# Fitting a minibinder to a loop-rich surface

How can a small helical protein grip a surface made largely of loops, where nonpolar side chains lie among charges and exposed backbone? It has to cover the greasy parts while compensating the polar groups for the water they lose. Here that surface belongs to a CobQ/CobB/MinD/ParA nucleotide binding domain-containing protein from Pseudomonadota.

Target sequence: MARHIAVASPKGGVGKTMIALQLAGAFAARGERVCLVDHDPQGSCLIFGKVAANANIELPFVPTTATVRGFDTYIHDYPPGLADTFGLCRTVVVPTLLDAASYLVHKRGLRHFQELGLRVIPVAQRVRTDRKEQRDLLKHFEDGVVLRDRALYANCYGKGLTVASARGMPYLGLAQSEIERLAQAVDGGGK

Starting binder, 84 residues: SEEEAFEKIIKLGKELGVDTSKYEFLKDDPDPRFTLFDVFGGALKSEEPVTEEEFNKFLELGKEVNYTEEELNRMKKLYKWFNS

All structures and binding outcomes here come from computed models of the complex, not from measurements. Each mutant is built from and compared with the template, the best design so far. Residues belong to the binder unless labelled as the target's.

## The target's loops and neighboring helix

Would the binder bind better or worse after R74Y, in helix 5?

Result: Better, by prediction, and this mutant becomes the template. Arginine hydrogen-bonds to the backbone of target T85 and G87. Tyrosine keeps the first bond and also rests against target L116. Combining a polar tip with a nonpolar ring seems to outweigh the loss of E70's salt bridge to target R90.

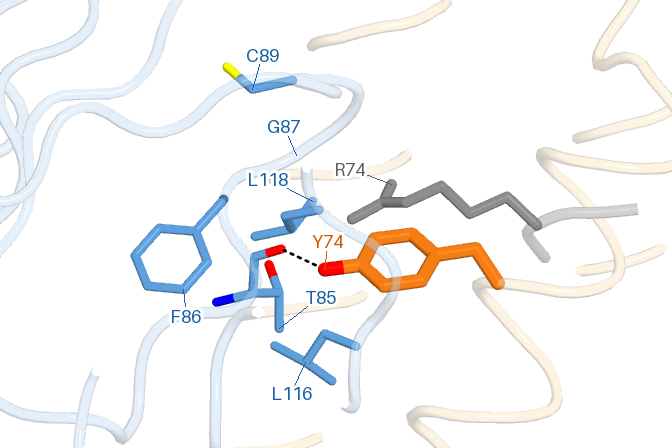
R74Y near target T85, G87 and L116, with the old side chain gray, the new one orange and target residues blue. The close-ups each come from a single predicted structure, whose polar contacts are dashed; the discussion ignores those that don't recur across predictions.

Should I expect E2L+D38P+K45Y to boost binding?

Result: No, expect a steep decline. In the template, E2 and K45 form salt bridges with target R69 and D84, while D38 grazes target H39. The mutant cannot be placed reliably, so its contacts are unknown. Removing charges and putting proline inside helix 3 could both contribute.

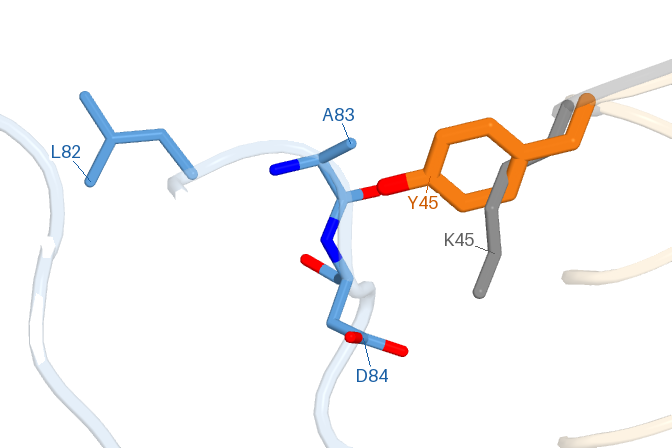
K45Y laid onto the template's pose, beside target L82, A83 and D84.

What is the predicted effect of the loop replacement P30V?

Result: Positive, and it is carried forward. Proline only brushes target T67, V68 and R69, whereas valine makes a backbone hydrogen bond to target R69. Unlike proline, valine has a backbone NH to donate, which may explain the gain.

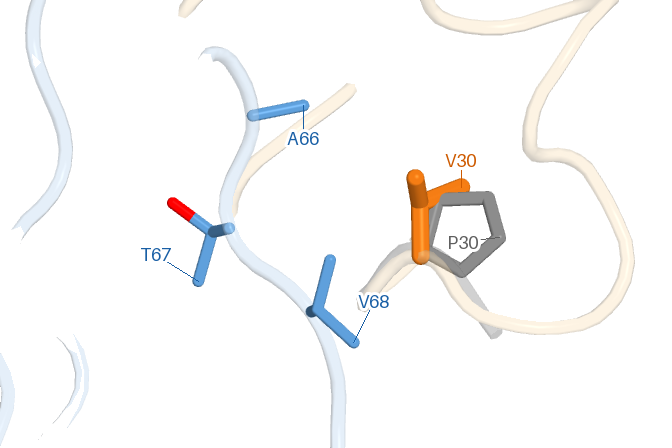
P30V beside target A66, T67 and V68.

Would binding be better or worse after K45S, in helix 3?

Result: Worse, the model suggests. Lysine lies against target A83 and pairs with the charge of target D84. Serine offers only a hydrogen bond to the backbone of target A83, apparently a poor substitute for a long, positive side chain.

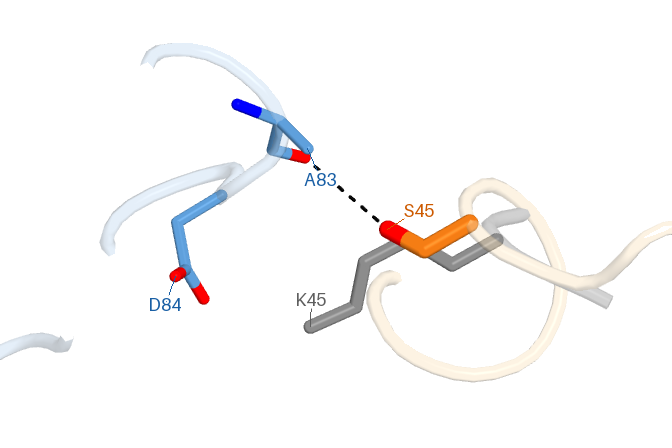
K45S beside target A83 and D84.

Should I expect a boost from K77W, in helix 5?

Result: No, expect a large drop. Both side chains touch target L116, but tryptophan trades lysine's hydrogen bond to the backbone of target E115 for packing. Y74 also loses target L116, and F34 loses target C89, suggesting that the bulky ring disturbs the wider fit.

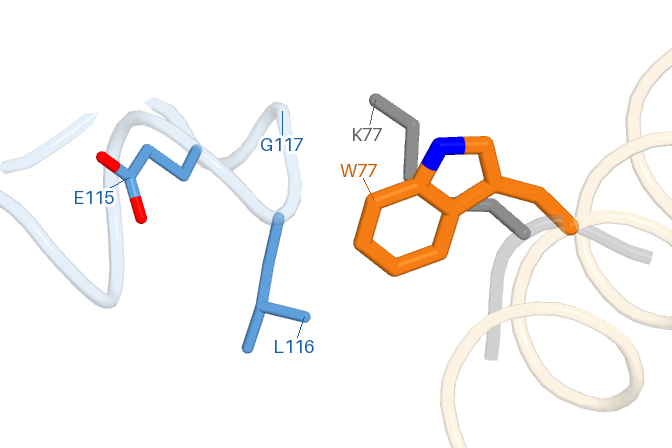
K77W beside target E115, L116 and G117.

What is the predicted effect of G41V, in helix 3?

Result: Strongly negative. Glycine scarcely meets target T85, while valine presses against it, and F34 loses its contact with target C89. The absence of a side chain probably lets the helix sit close to the target's loop.

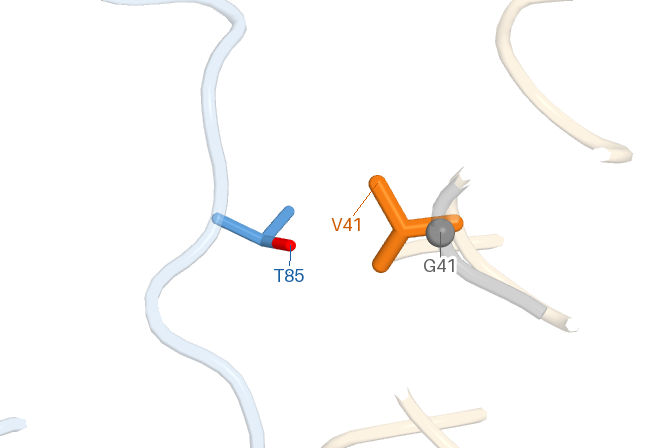
G41V beside target T85.

Would the binder do better or worse with D29P+P32E+Y67N?

Result: Far worse, by prediction. In the template, D29 pairs backbone to backbone with target R69, P32 skims the same residue, and Y67 leans on target L88. No trustworthy placement emerges for the mutant. Proline may spoil the pairing and asparagine may cover the leucine poorly, but the effects cannot be separated.

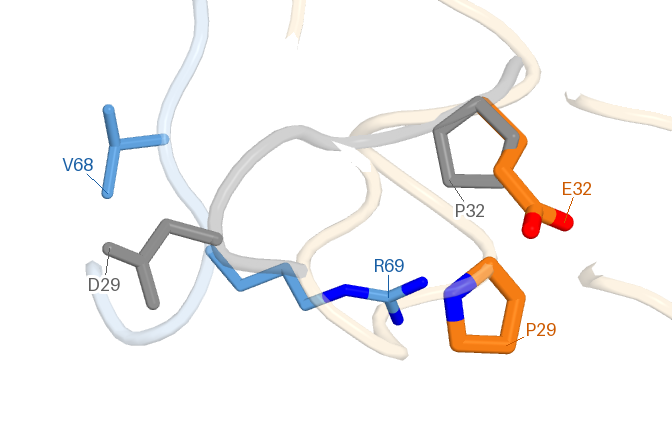
D29P+P32E laid onto the template's pose, near target V68 and R69.

## Helix 3, its preceding loop and helix 5

Should I expect F37M, in helix 3, to strengthen binding?

Result: Yes, a boost is predicted, and the template takes on M37. Phenylalanine contacts target T85, G87 and L88, while methionine keeps only the first two. Meanwhile W81 and F82 reach target A83, and D29 reaches target V68. A slimmer, flexible side chain may let the surrounding interface settle.

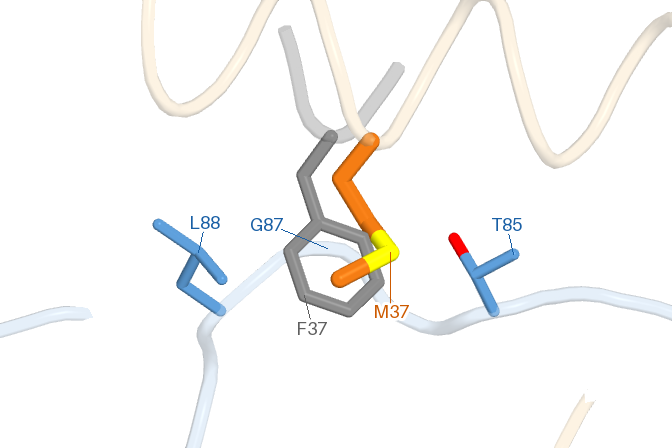
F37M among target T85, G87 and L88.

What is the modelled effect of the loop replacement D29E?

Result: Negative. Both acids touch target V68 and pair with the backbone of target R69, so local contacts do not explain it. Among several shifts elsewhere, M37 loses target T85 and W81 loses target A83, which may matter more.

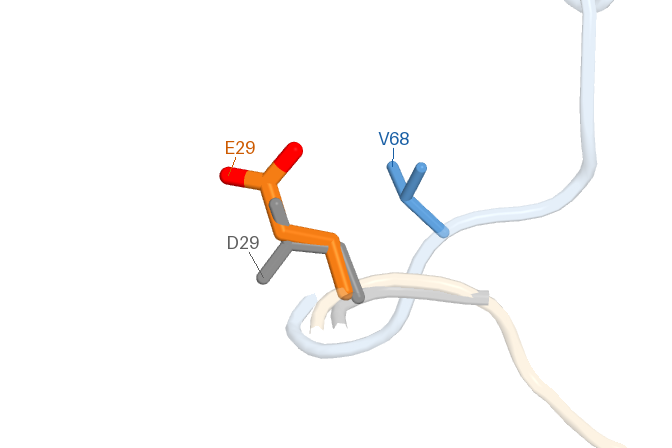
D29E beside target V68.

Would binding be better or worse after D28G+D29E+L78I?

Result: Better, in the model, and all three enter the template. Position 28 has no stable target contact before or after. E29 keeps the backbone bond to target R69 but lacks aspartate's contact with target V68. In helix 5, leucine touches target T85, while isoleucine also reaches target L116. Since D29E alone ranks worse, the benefit presumably involves one or both of its companions, though neither is tested alone.

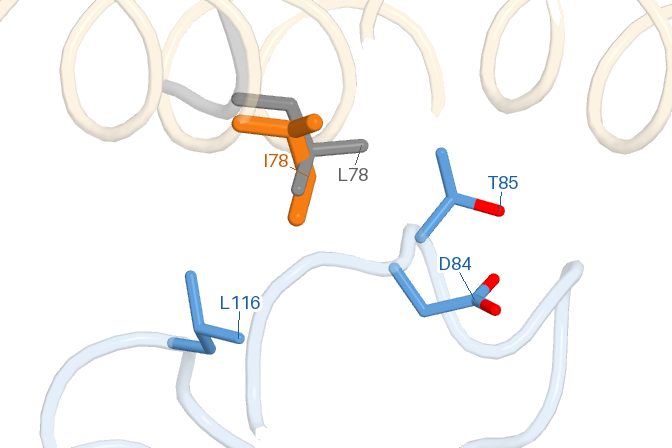
L78I beside target D84, T85 and L116.

Should I expect the reversal M37F to boost binding now?

Result: No, expect a decline. The ring regains target L88, but Y74 stops packing against target T85, and W81 leaves target L82 and A83. Methionine thus ranks higher in both backgrounds, plausibly because it accommodates helix 5 better.

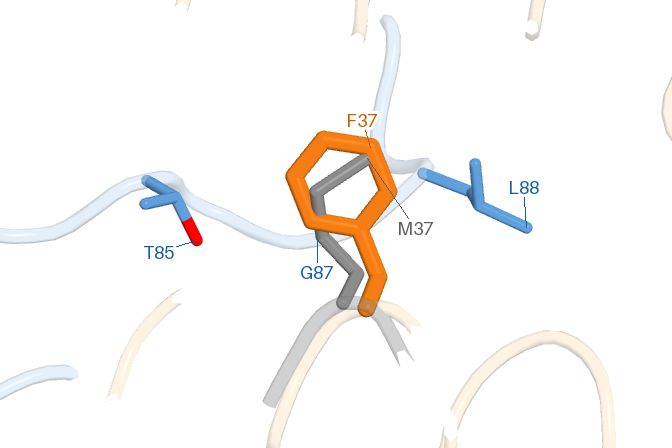
M37F among target T85, G87 and L88.

## The target's leucines and charged rim

What is the predicted effect of E71K, in helix 5?

Result: Negative. Either side chain lies against target L88, yet D31 loses its backbone pairing with target T67, and K22 and Y23 lose packing against target T65 and A66. Reversing a charge near target R90 might shift the binder.

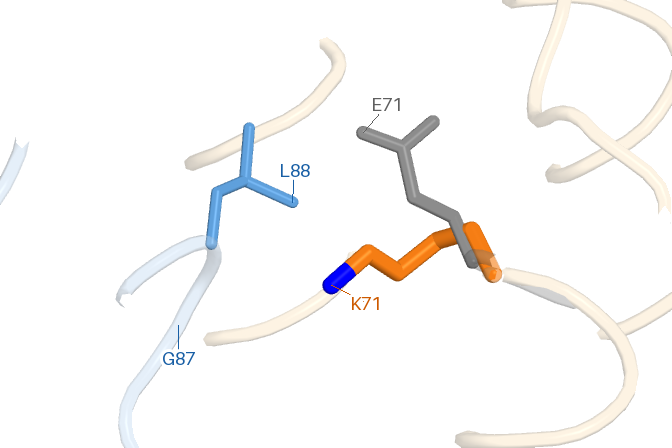
E71K beside target G87 and L88.

Would the binder bind better or worse after Y74Q?

Result: Much worse, by prediction. Tyrosine hydrogen-bonds to the backbone of target T85 and nestles against target T85 and L116. Glutamine only bonds to the backbone of target L116, and I78 loses that leucine too. As with arginine, hydrogen bonding without the ring's packing appears less effective.

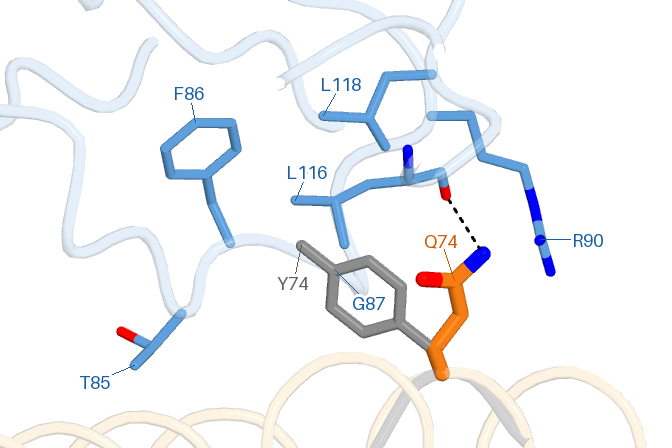
Y74Q near target T85, G87 and L116.

Should I expect E2Q, in helix 1, to help binding?

Result: No, expect little change, and the template keeps E2. The salt bridge to target R69 disappears, and glutamine finds no lasting partner. That charge pair probably contributes little, perhaps because water competes for it.

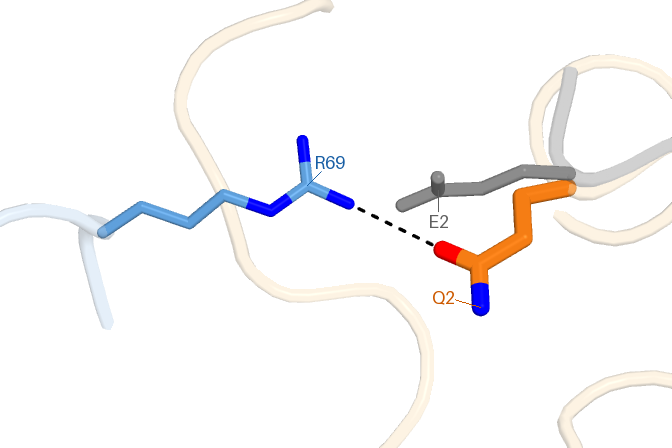
E2Q beside target R69.

What is the modelled effect of L44N+K45L+E71I?

Result: Strongly negative. Position 44 loses its faint contact with target T85. L45 gives up the salt bridge to target D84 and merely grazes target A83, while I71 only brushes target L88 and R90, where glutamate packed against the leucine. The lost charge pair echoes K45S, but no single replacement can take the blame.

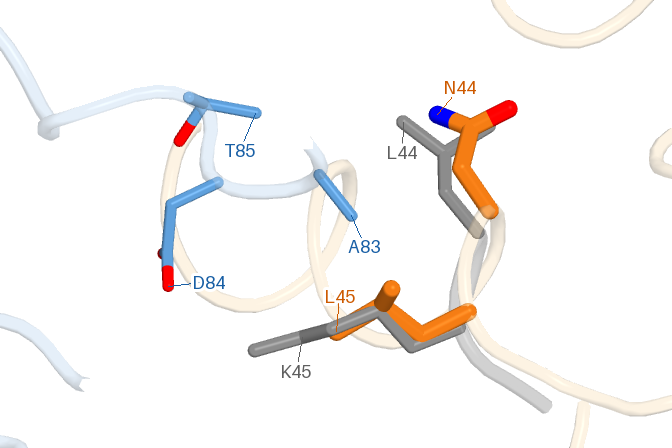
L44N+K45L beside target A83, D84 and T85.

Would binding be better or worse after R33K, in helix 3?

Result: Neither, it is predicted to be similar, so R33 stays. Both residues lie against target L88, and their long hydrocarbon stems likely serve equally well. M37 gains contact with that leucine, while Y74 loses packing against target T85.

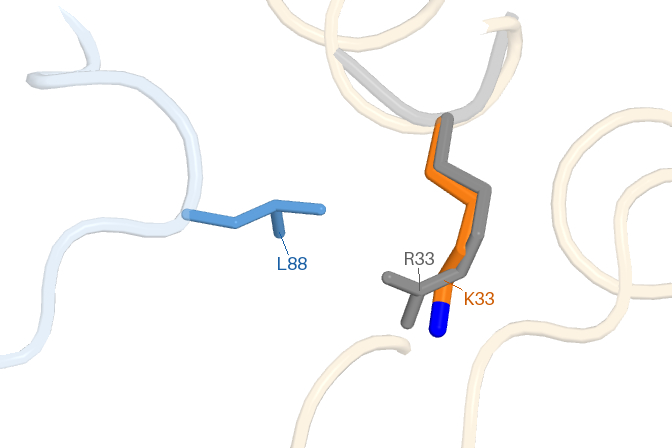
R33K beside target L88.

Should I expect a boost from P32E+M37D+D38Q, all in helix 3?

Result: No, expect a sharp decline. Faint contacts at positions 32 and 38 become a salt bridge to target R69 and a hydrogen bond to target H39. D37 hydrogen-bonds to target T85, where methionine only packed. However, I78 loses target L116, W81 its bond to target H112, and F82 target D84. Burying aspartate may cost more than the new bonds repay, although its effect is not isolated.

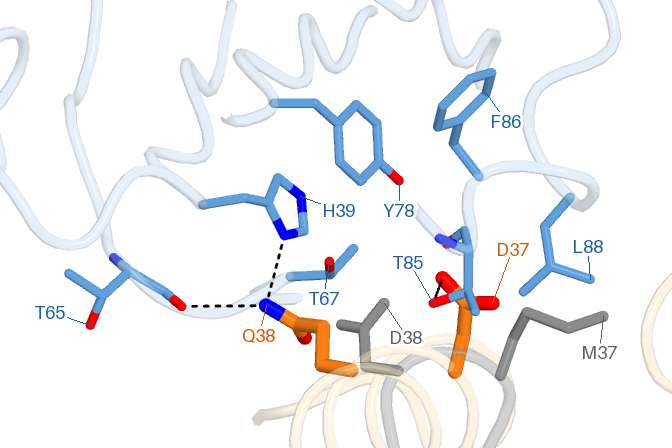
M37D+D38Q near target H39, T67, T85 and L88.

## The whole interface

The best design carries D28G+D29E+P30V+F37M+R74Y+L78I. It is predicted to bind far better than the start, with a confidently modelled interface.

Final sequence: SEEEAFEKIIKLGKELGVDTSKYEFLKGEVDPRFTLMDVFGGALKSEEPVTEEEFNKFLELGKEVNYTEEELNYMKKIYKWFNS

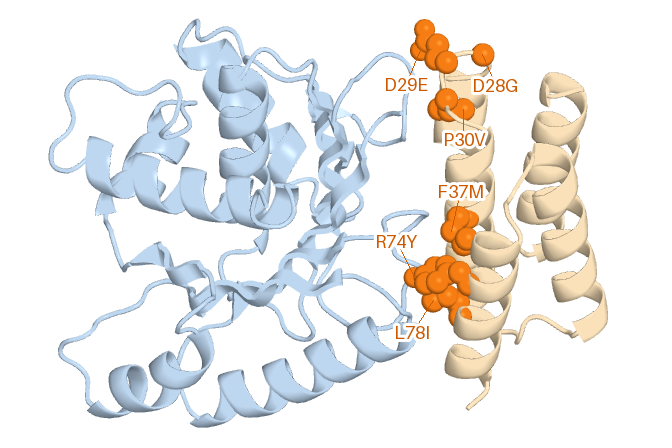
The final complex, with the target pale blue, the binder pale orange and side chains that differ from the start as orange spheres.

The predictions favor nonpolar cover over target T85 and L116: a hydrogen-bonding aromatic ring at 74, flexible methionine at 37 and room left by glycine at 41, with I78 alongside. In the final model, R33, F34, Y67 and E71 surround target L88, while W81 and F82 cover target A83.

Among polar contacts, they favor a binder loop that pairs its backbone with target T67 and R69, valine over proline at 30, and lysine at 45 facing target D84. The salt bridge from position 2 appears dispensable.

They argue against extra bulk at 41 or 77, glutamine at 74 and lysine at 71. Proline at 29 or 38 and aspartate at 37 are also suspect, though seen only in combined mutants. Above all, they favor side chains that fit their own spot without costing their neighbors a hold on the target.